Reading a nanobody interface on glutathione S-transferase

Picture an arginine on a helix, one turn along from a tryptophan. Its charged tip can pair with an acid, while its long stem offers a surface for packing. It belongs to our target, a glutathione S-transferase from the Terrabacteria group, possibly just one domain of the protein. Our binder is a nanobody. Every structure here is computed, and every effect on binding is judged from those models rather than measured.

The target sequence is: MNTDPIYHITTRSDWRKARSSMLYHPSSLESEGFIHCSALNQVCSSARRHFYGQTGLVLLEIDPTVSGMKVQWENTTGGEELFPHLYGPLPVRAVLRVYDFPPNPDGNFSLPAGLPARGD

The starting nanobody is: QVQLVESGGGLVQAGGSLRLSCAASESISNFVLAGWFRQAPGPEREFVATIDFEDGSTYYRNSVKGRFTISRDNAKNTVYLQMNNMKPEDTAVYYCAALKLISGPVEEYEYYWGQGTQVTVSS

Structure prediction before any mutation:
């Protein structure tokens, strides 16, 4: 069982709303049936692909081992790379840390300070 | 370690009122959020009401809007839930919860729960 944290990119405003009810329920649960997450090494490429240049973002670091979490590693885009998908709303207690996640000046993203830089 | 102690639960007739209190062992100005959750027989605690200490916003479960009011008293380190026009479906163990922010640029949270107080609404 993979117990490494998984990550999710969202807006600070959506996170503040989730914090108020202690449950994060994004629109992707209704439209796609799951929440899009990433392994640490997938965060920046996912951010470039889906959030290029966008400000006001946060990166949620999530403990996938919290009871009730239904995480499936799958590919739904036709490639071979697997991504963690969370089937069901995310309880706020599963969120370990919240990082400000601004774009670099060129619109791409770098991992926030405080996360491993792959140099374990 | 923050401790939260609920009080004010008990038996009430439908249509009646109760006021729950949640006393914290440290200043509640240190929290970013506090609130009330409840658990009827069954596995899940459900959201009832929260107050965001950063902007003063309050949030309510739809089924309690207009009947319940969350508030705080910083001098007494206490969060309150005023429950009016109570219904049998409000019967549950009510838990106080609080969220404390530990560090600034990286938001690391500590989550605290009380032990719960029983509220029973008779028909």
């Amino acid at each position: 069982m993979n117990t490494d944290p998984i990550y999710h990119i969202t807006t600070r405003s959506d996170w503040r709303k989730a914090r108020s009810s202690m449950l994060y329920h994004p629109s992707s649960l209704e439209s796609e049936g799951f929440i899009h997450c990433s392994a640490l090494n997938q965060v920046c490429s996912s951010a470039r692909r889906h959030f290029y240049g966008q400000t006001g973002l946060v990166l949620l670091e999530i403990d996938p081992t919290v009871s009730g979490m239904k995480v499936q590693w799958e590919n739904t885009t036709g490639g071979e790379e697997l991504f963690p998908h969370l089937y069901g709303p995310l309880p706020v207690r599963a969120v370990l840390r919240v990082y400000d996640f601004p774009p670099n000046p060129d619109g791409n993203f770098s991992l926030p300070a405080g996360l491993p830089a792959r140099g374990d | 370690q923050v401790q939260l102690v609920e009080s004010g639960g008990g038996l009430v007739q439908a249509g009646g009122s109760l006021r729950l209190s949640c006393a914290a062992s440290e200043s509640i100005s240190n929290f970013v959020l506090a609130g009330w959750f409840r658990q009827a027989p069954g596995p899940e605690r459900e959201f009832v009401a929260t107050i965001d200490f950063e902007d003063g916003s309050t949030y309510y479960r739809n089924s309690v809007k207009g009947r319940f009011t969350i508030s705080r008293d910083n001098a007494k380190n206490t969060v309150y839930l005023q429950m009016n026009n109570m219904k049998p479906e409000d019967t549950a163990v009510y838990y106080c919860a609080a969220l404390k922010l530990i560090s600034g640029p990286v938001e690391e949270y500590e989550y605290y729960w009380g032990q719960g107080t029983q509220v029973t609404v008779s028909s």

We number each chain sequentially, without an antibody numbering scheme. Our arginine is the target's Arg19, on a helix with Arg12, Trp15, Arg16, Ser20 and Ser21, just ahead of Met22 in a loop. The binder's CDR1 and CDR2 loops meet this region, while CDR3 also reaches the target's Val92, Arg93 and a strand from Leu96 to Tyr99. Edits are always in the binder. Each mutant is compared with the parent, the best design so far, and its edits carry forward only if it improves on that parent.

We begin with Val32Asn and Tyr111Phe, and the predicted outcome for binding is a decline. In the parent, Val32 of CDR1 rests against the target's Arg19. Tyr111 of CDR3 lies against the target's Met22, Val92 and Arg93, and hydrogen bonds to the backbone at Val92 and Val95. Phenylalanine lacks the hydroxyl, but the mutant has no reliable pose, so we cannot tell what is lost.

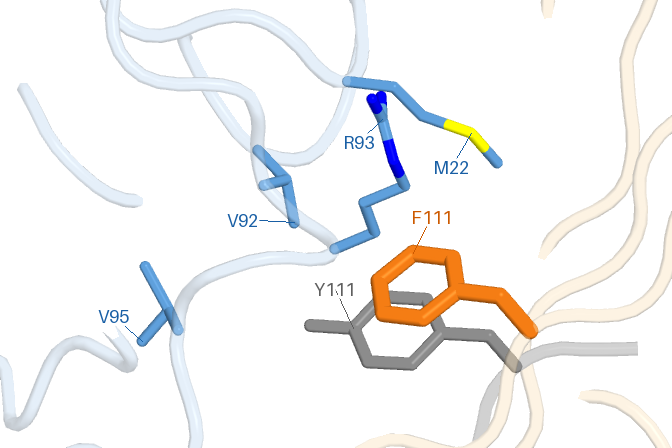
Tyr111Phe beside Met22, Val92, Arg93 and Val95, with the old side chain gray, the new one orange and target residues blue. In every panel, a dashed line is a polar contact in that particular model; some don't hold up in repeat predictions, and the text doesn't count them.

With Tyr59Gln and Pro105Leu, computed affinity is on par with the parent. Glutamine at CDR2 position 59 touches the target's Ser20 just as tyrosine does, suggesting that this contact needs no ring. Position 105 in CDR3 makes no lasting contact either way.

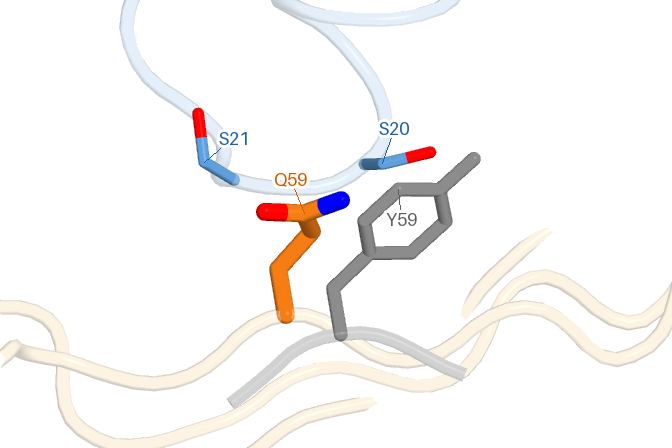
Tyr59Gln beside the target's Ser20 and Ser21.

Thr50Met with Glu108Asp is predicted to weaken binding. Thr50 in CDR2 hydrogen bonds to the backbone of the target's Ser20, and Glu108 in CDR3 forms a salt bridge with the target's Arg97. Methionine has no hydroxyl and aspartate has less reach. Either could matter, but the model offers no dependable complex to inspect.

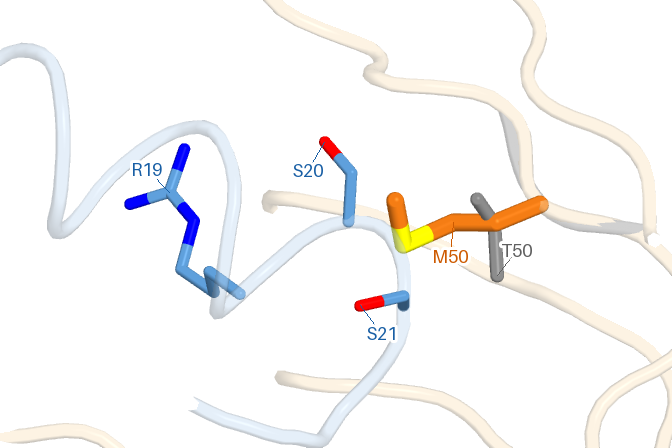
Thr50Met laid onto the parent's pose, near the target's Arg19, Ser20 and Ser21.

For Asp52Thr and Tyr111Ser, the prediction is a setback. Asp52 in CDR2 pairs with the target's Arg16 and Arg19, and threonine removes that charge. Serine keeps a hydroxyl at 111 but gives up the ring. The placement becomes uncertain, leaving both explanations open.

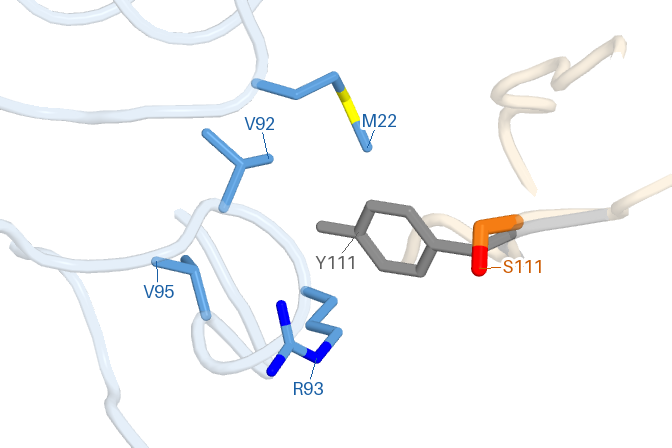
Tyr111Ser laid onto the parent's pose, near the target's Met22, Val92, Arg93 and Val95.

Now we make Val32Lys and Pro105Gly, and the modelled result is a decline. Lysine brings a positive charge to a position touching the target's Arg19, and glycine may loosen CDR3. These are only inferences, since no convincing pose emerges.

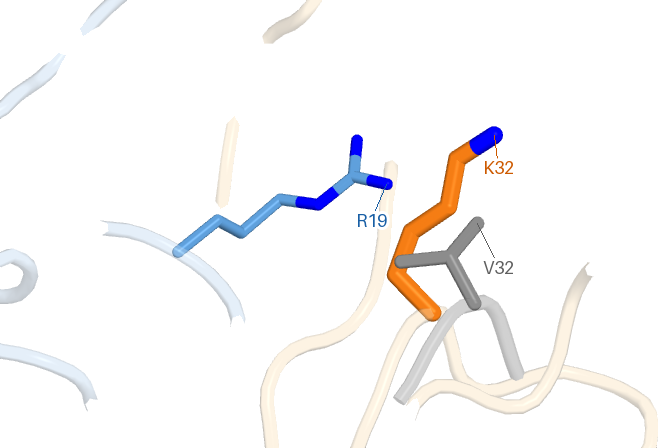
Val32Lys beside the target's Arg19.

With Val32Asn and Leu33Val, predicted affinity improves, and this mutant becomes the parent. In CDR1, the smaller Val33 still meets the target's Ser20 and Met22, while Asn32 only grazes Arg19. The binder's Asp52 loses its bridge to Arg19 and takes over packing against Ser20 from Thr50. These shifts do not obviously explain the gain, but notice that Asn32 has now appeared in both a loss and a win.

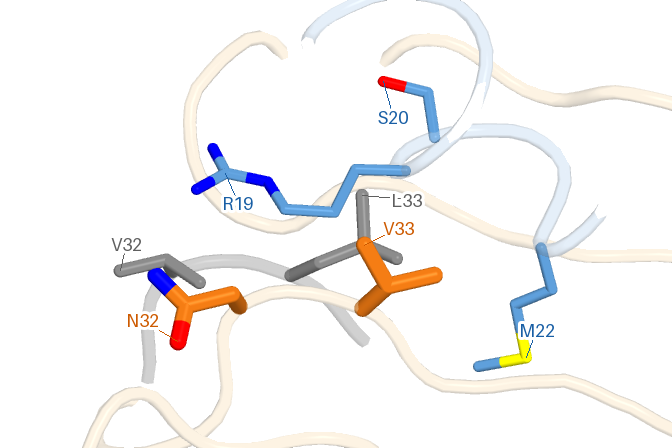
Leu33Val and Val32Asn beside the target's Arg19, Ser20 and Met22.

Phe53Leu with Tyr111Phe is predicted to strengthen binding, and both edits carry forward. Position 53 in CDR2 has no consistent target contact. In the outgoing parent, Tyr111 touches the target's Arg93 and bonds to its backbone. Phe111 gives up that bond but lies against both Arg93 and Val92, and the binder's Tyr109 also reaches Val92. Nonpolar packing may suit this patch. Yet our first mutant combined Asn32 and Phe111 and declined, so the accompanying residues seem to matter.

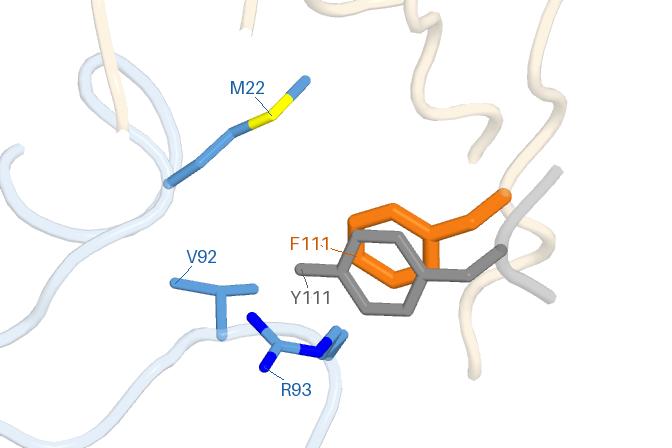
Tyr111Phe beside the target's Met22, Val92 and Arg93.

For Thr50Leu and Asp52Tyr, the calculation shows a large setback. The parent's Thr50 bonds to the backbone of the target's Ser20 and touches Ser21 and Met22, while Asp52 bridges to Arg16 and hydrogen bonds to Ser20. Two bulky, uncharged replacements plausibly crowd this polar spot, though there is no trustworthy pose to confirm it.

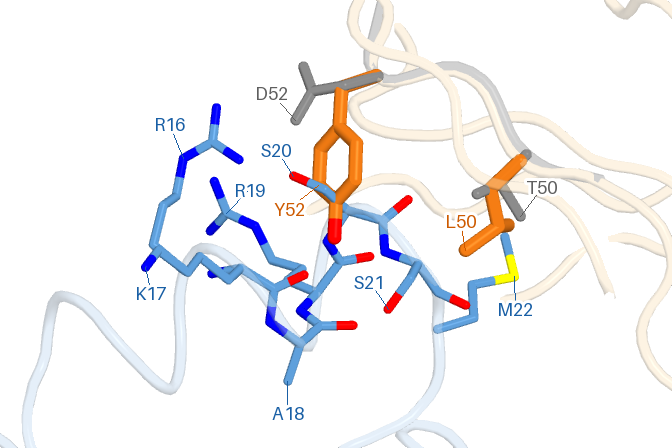
Thr50Leu and Asp52Tyr laid onto the parent's pose, along the target from Arg16 to Met22.

Next come Ala97Gly and Glu107Gln in CDR3, and the predicted outcome is a steep decline. The binder's Ala97 only brushes the target's Met22. Glu107 pairs with Arg19 in this parent and makes a backbone hydrogen bond with the target's Val98. Losing the charge could hurt, as could glycine's flexibility, and the mutant settles into no clear position.

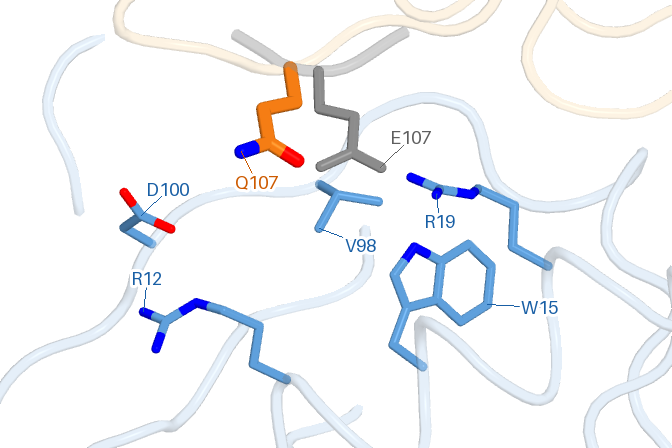
Glu107Gln among the target's Arg12, Trp15, Arg19, Val98 and Asp100.

With Ser29Phe and Ala34Met in CDR1, modelled affinity roughly matches the parent's. Phe29, like the serine, finds no steady partner, and Met34 just skims the target's Met22. The extra bulk adds almost nothing to the interface, so we keep the parent.

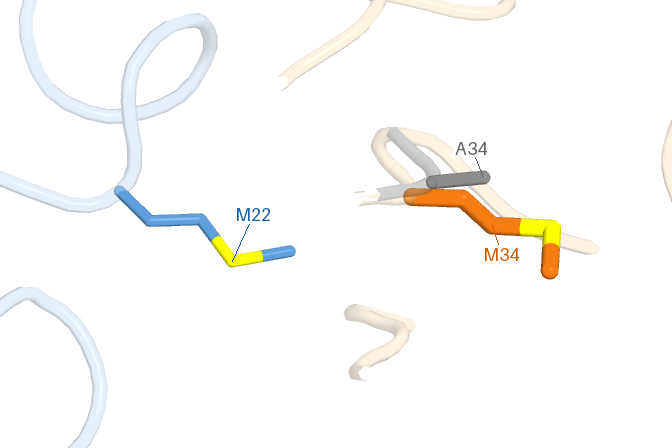
Ala34Met beside the target's Met22.

Phe31Leu in CDR1 with Gly104Thr in CDR3 strengthens predicted binding, giving us a new parent. Neither position holds a contact with the target, before or after. Instead, the binder's Asn32 and Val33 settle against Arg19, and Tyr109 gains a hydrogen bond to it while losing its bond to Trp15 and its contact with Val92. Glu107 lets go of Arg19. The effect is presumably indirect, perhaps through loop shape.

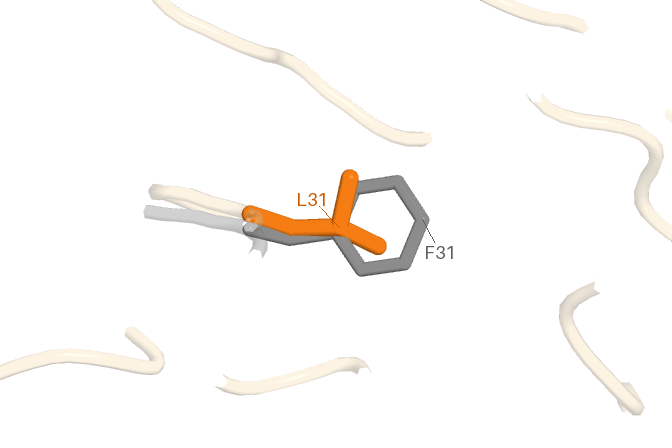
Phe31Leu, with no target residue close enough to be drawn.

For Tyr109Trp and Phe111Tyr, the prediction is a major setback. Trp109 still lies against the target's Trp15 and Arg19, but the hydrogen bond to Arg19 is gone. Tyr111 keeps Arg93 and loses Met22. Although the binder's Glu107 gains a bond to Trp15, Asn32 and Val33 come away from Arg19. The larger rings may disturb the fit around that arginine.

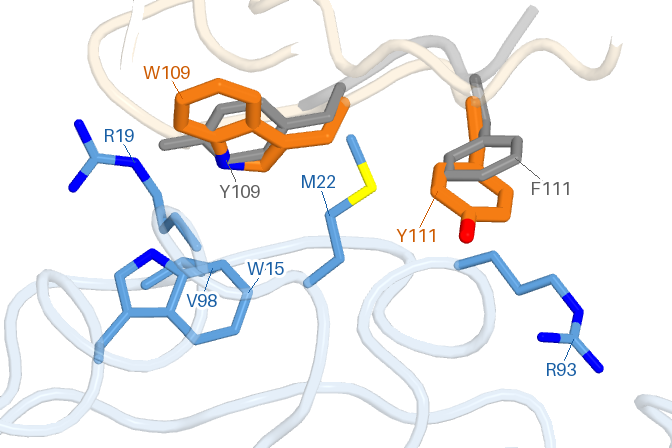
Tyr109Trp and Phe111Tyr beside the target's Trp15, Arg19, Met22, Arg93 and Val98.

We turn to Asp52Glu and Tyr59Phe, where the computed outcome is a decline. Glu52 keeps the target's Arg16 and Ser20 and adds a salt bridge to Arg19. But Phe59 loses Ser21, the binder's Thr50 loses Ser21 and Met22, and Asn32 loses Arg19, while framework residue Phe47 picks up Ser21. An extra salt bridge apparently need not pay for lost packing.

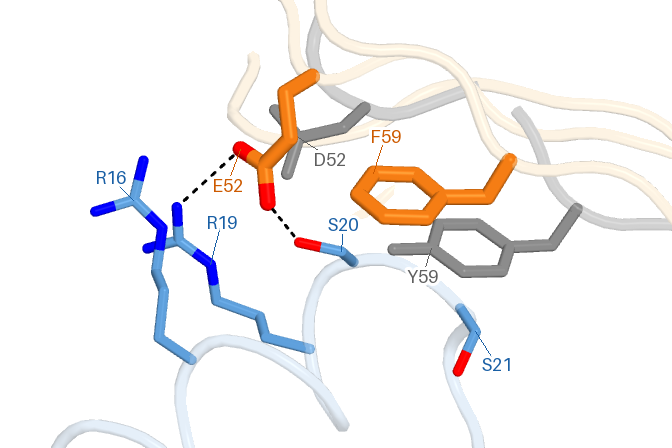
Asp52Glu and Tyr59Phe beside the target's Arg16, Arg19, Ser20 and Ser21.

With Tyr109Glu and Phe111Gln, predicted affinity falls far below the parent's. One ring lies against the target's Trp15 and Arg19, the other against Met22 and Arg93, and this mutant removes both. No credible pose remains. An acid near arginine sounds attractive, but these polar chains probably cannot replace the broad aromatic surfaces.

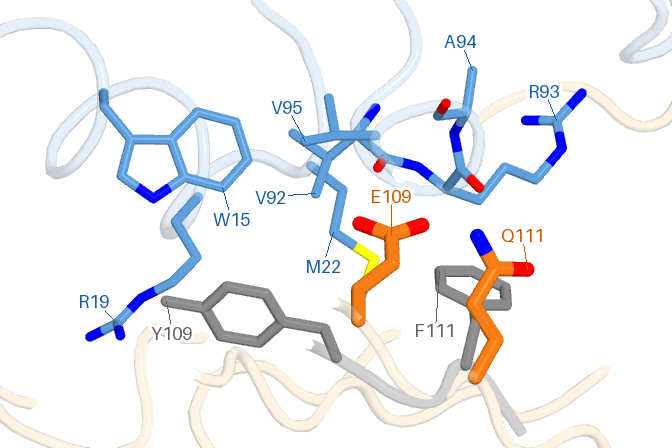
Tyr109Glu and Phe111Gln laid onto the parent's pose, near the target's Trp15, Arg19, Met22, Val92 and Arg93.

Asn32Tyr with Glu108Ser is predicted to weaken binding greatly. Tyr32 still contacts the target's Arg19. Ser108, however, loses both the salt bridge and the packing with Arg97 and merely grazes the target's Leu96. That loss is the more visible explanation, though the tyrosine may contribute.

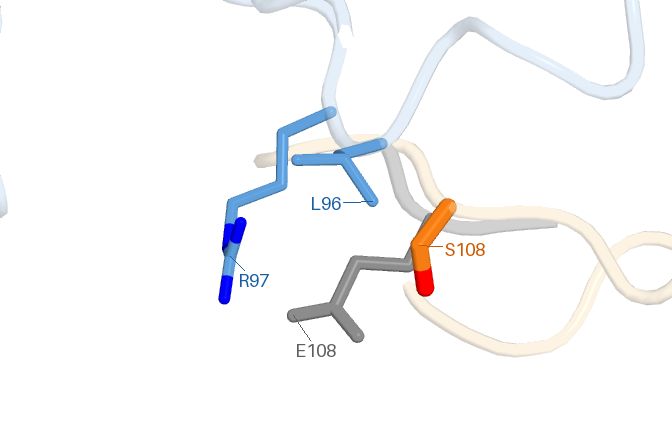
Glu108Ser beside the target's Leu96 and Arg97.

For Thr50Met and Tyr109Met, the modelled result is a large setback. Met50 touches the target's Met22 but loses Ser21 and the backbone bond to Ser20. Met109 meets Trp15 and Val95 but leaves Arg19. Among other shifts, the binder's Leu101 and Glu107 engage Arg19 as Asn32 withdraws. Those new contacts seem not to make up for what the threonine and tyrosine provide.

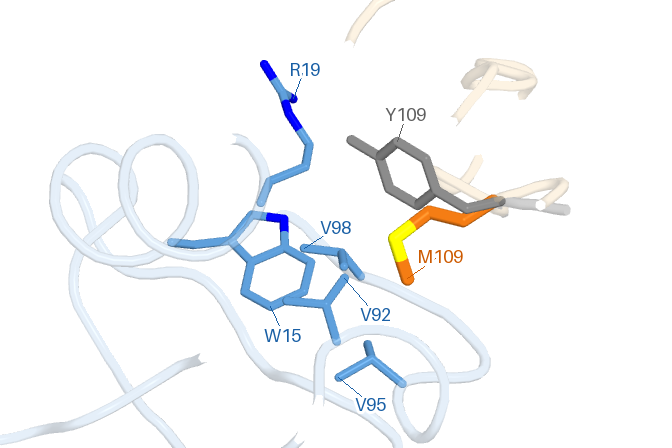
Tyr109Met among the target's Trp15, Arg19, Val92, Val95 and Val98.

Take Asn32Ile and Glu107Gln, for which the predicted outcome is a decline. Ile32 stays against the target's Arg19, though the binder's Val33 loses that contact and Tyr109 regains its bond to Trp15. Gln107 preserves the backbone bond and packing with Val98 but loses the salt bridge that this parent makes with Arg12. Both mutants carrying Gln107 fare worse, which suggests that the charge matters.

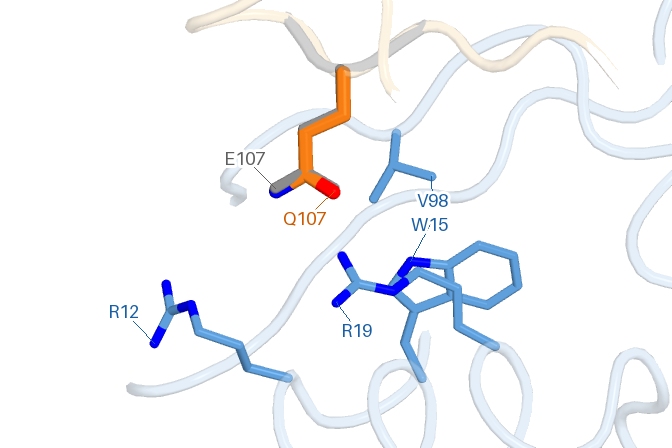
Glu107Gln among the target's Arg12, Trp15, Arg19 and Val98.

The best design, then, is the parent we have held since Phe31Leu and Gly104Thr. It also carries Val32Asn, Leu33Val, Phe53Leu and Tyr111Phe. Its modelled interface is confident, and it is predicted to bind far better than the start.

The final sequence is: QVQLVESGGGLVQAGGSLRLSCAASESISNLNVAGWFRQAPGPEREFVATIDLEDGSTYYRNSVKGRFTISRDNAKNTVYLQMNNMKPEDTAVYYCAALKLISTPVEEYEFYWGQGTQVTVSS

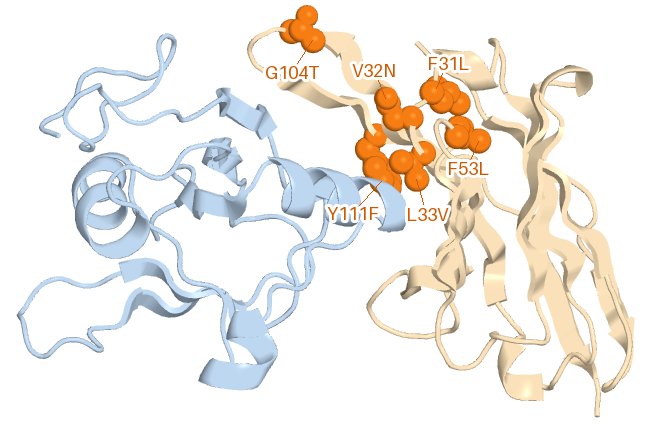
The final complex, with the target pale blue, the binder pale orange and side chains that differ from the start shown as orange spheres.

So what does this target want? Since edits always come in pairs, no single one is proven. Still, the predictions favor acids facing the target's arginines: the binder's Asp52 and Asp55 at Arg16, Glu54 at Arg19, Glu107 at Arg12 and Glu108 at Arg97, with the backbone of 107 bonded to Val98. They favor close packing around Arg19 from the binder's Asn32, Val33 and Leu99, and especially a tyrosine at 109, which can hydrogen bond to that arginine while touching Trp15.

They also favor a small hydroxyl side chain at 50 for the backbone of the target's Ser20, and phenylalanine at 111 against Met22 and Arg93. Position 59 seems more forgiving, and residues away from the contact surface are worth exploring. What the predictions discourage is bulk at 50 and 52, lysine at 32, replacing Tyr109, removing the ring at 111, and neutralizing the acids at 52, 107 or 108.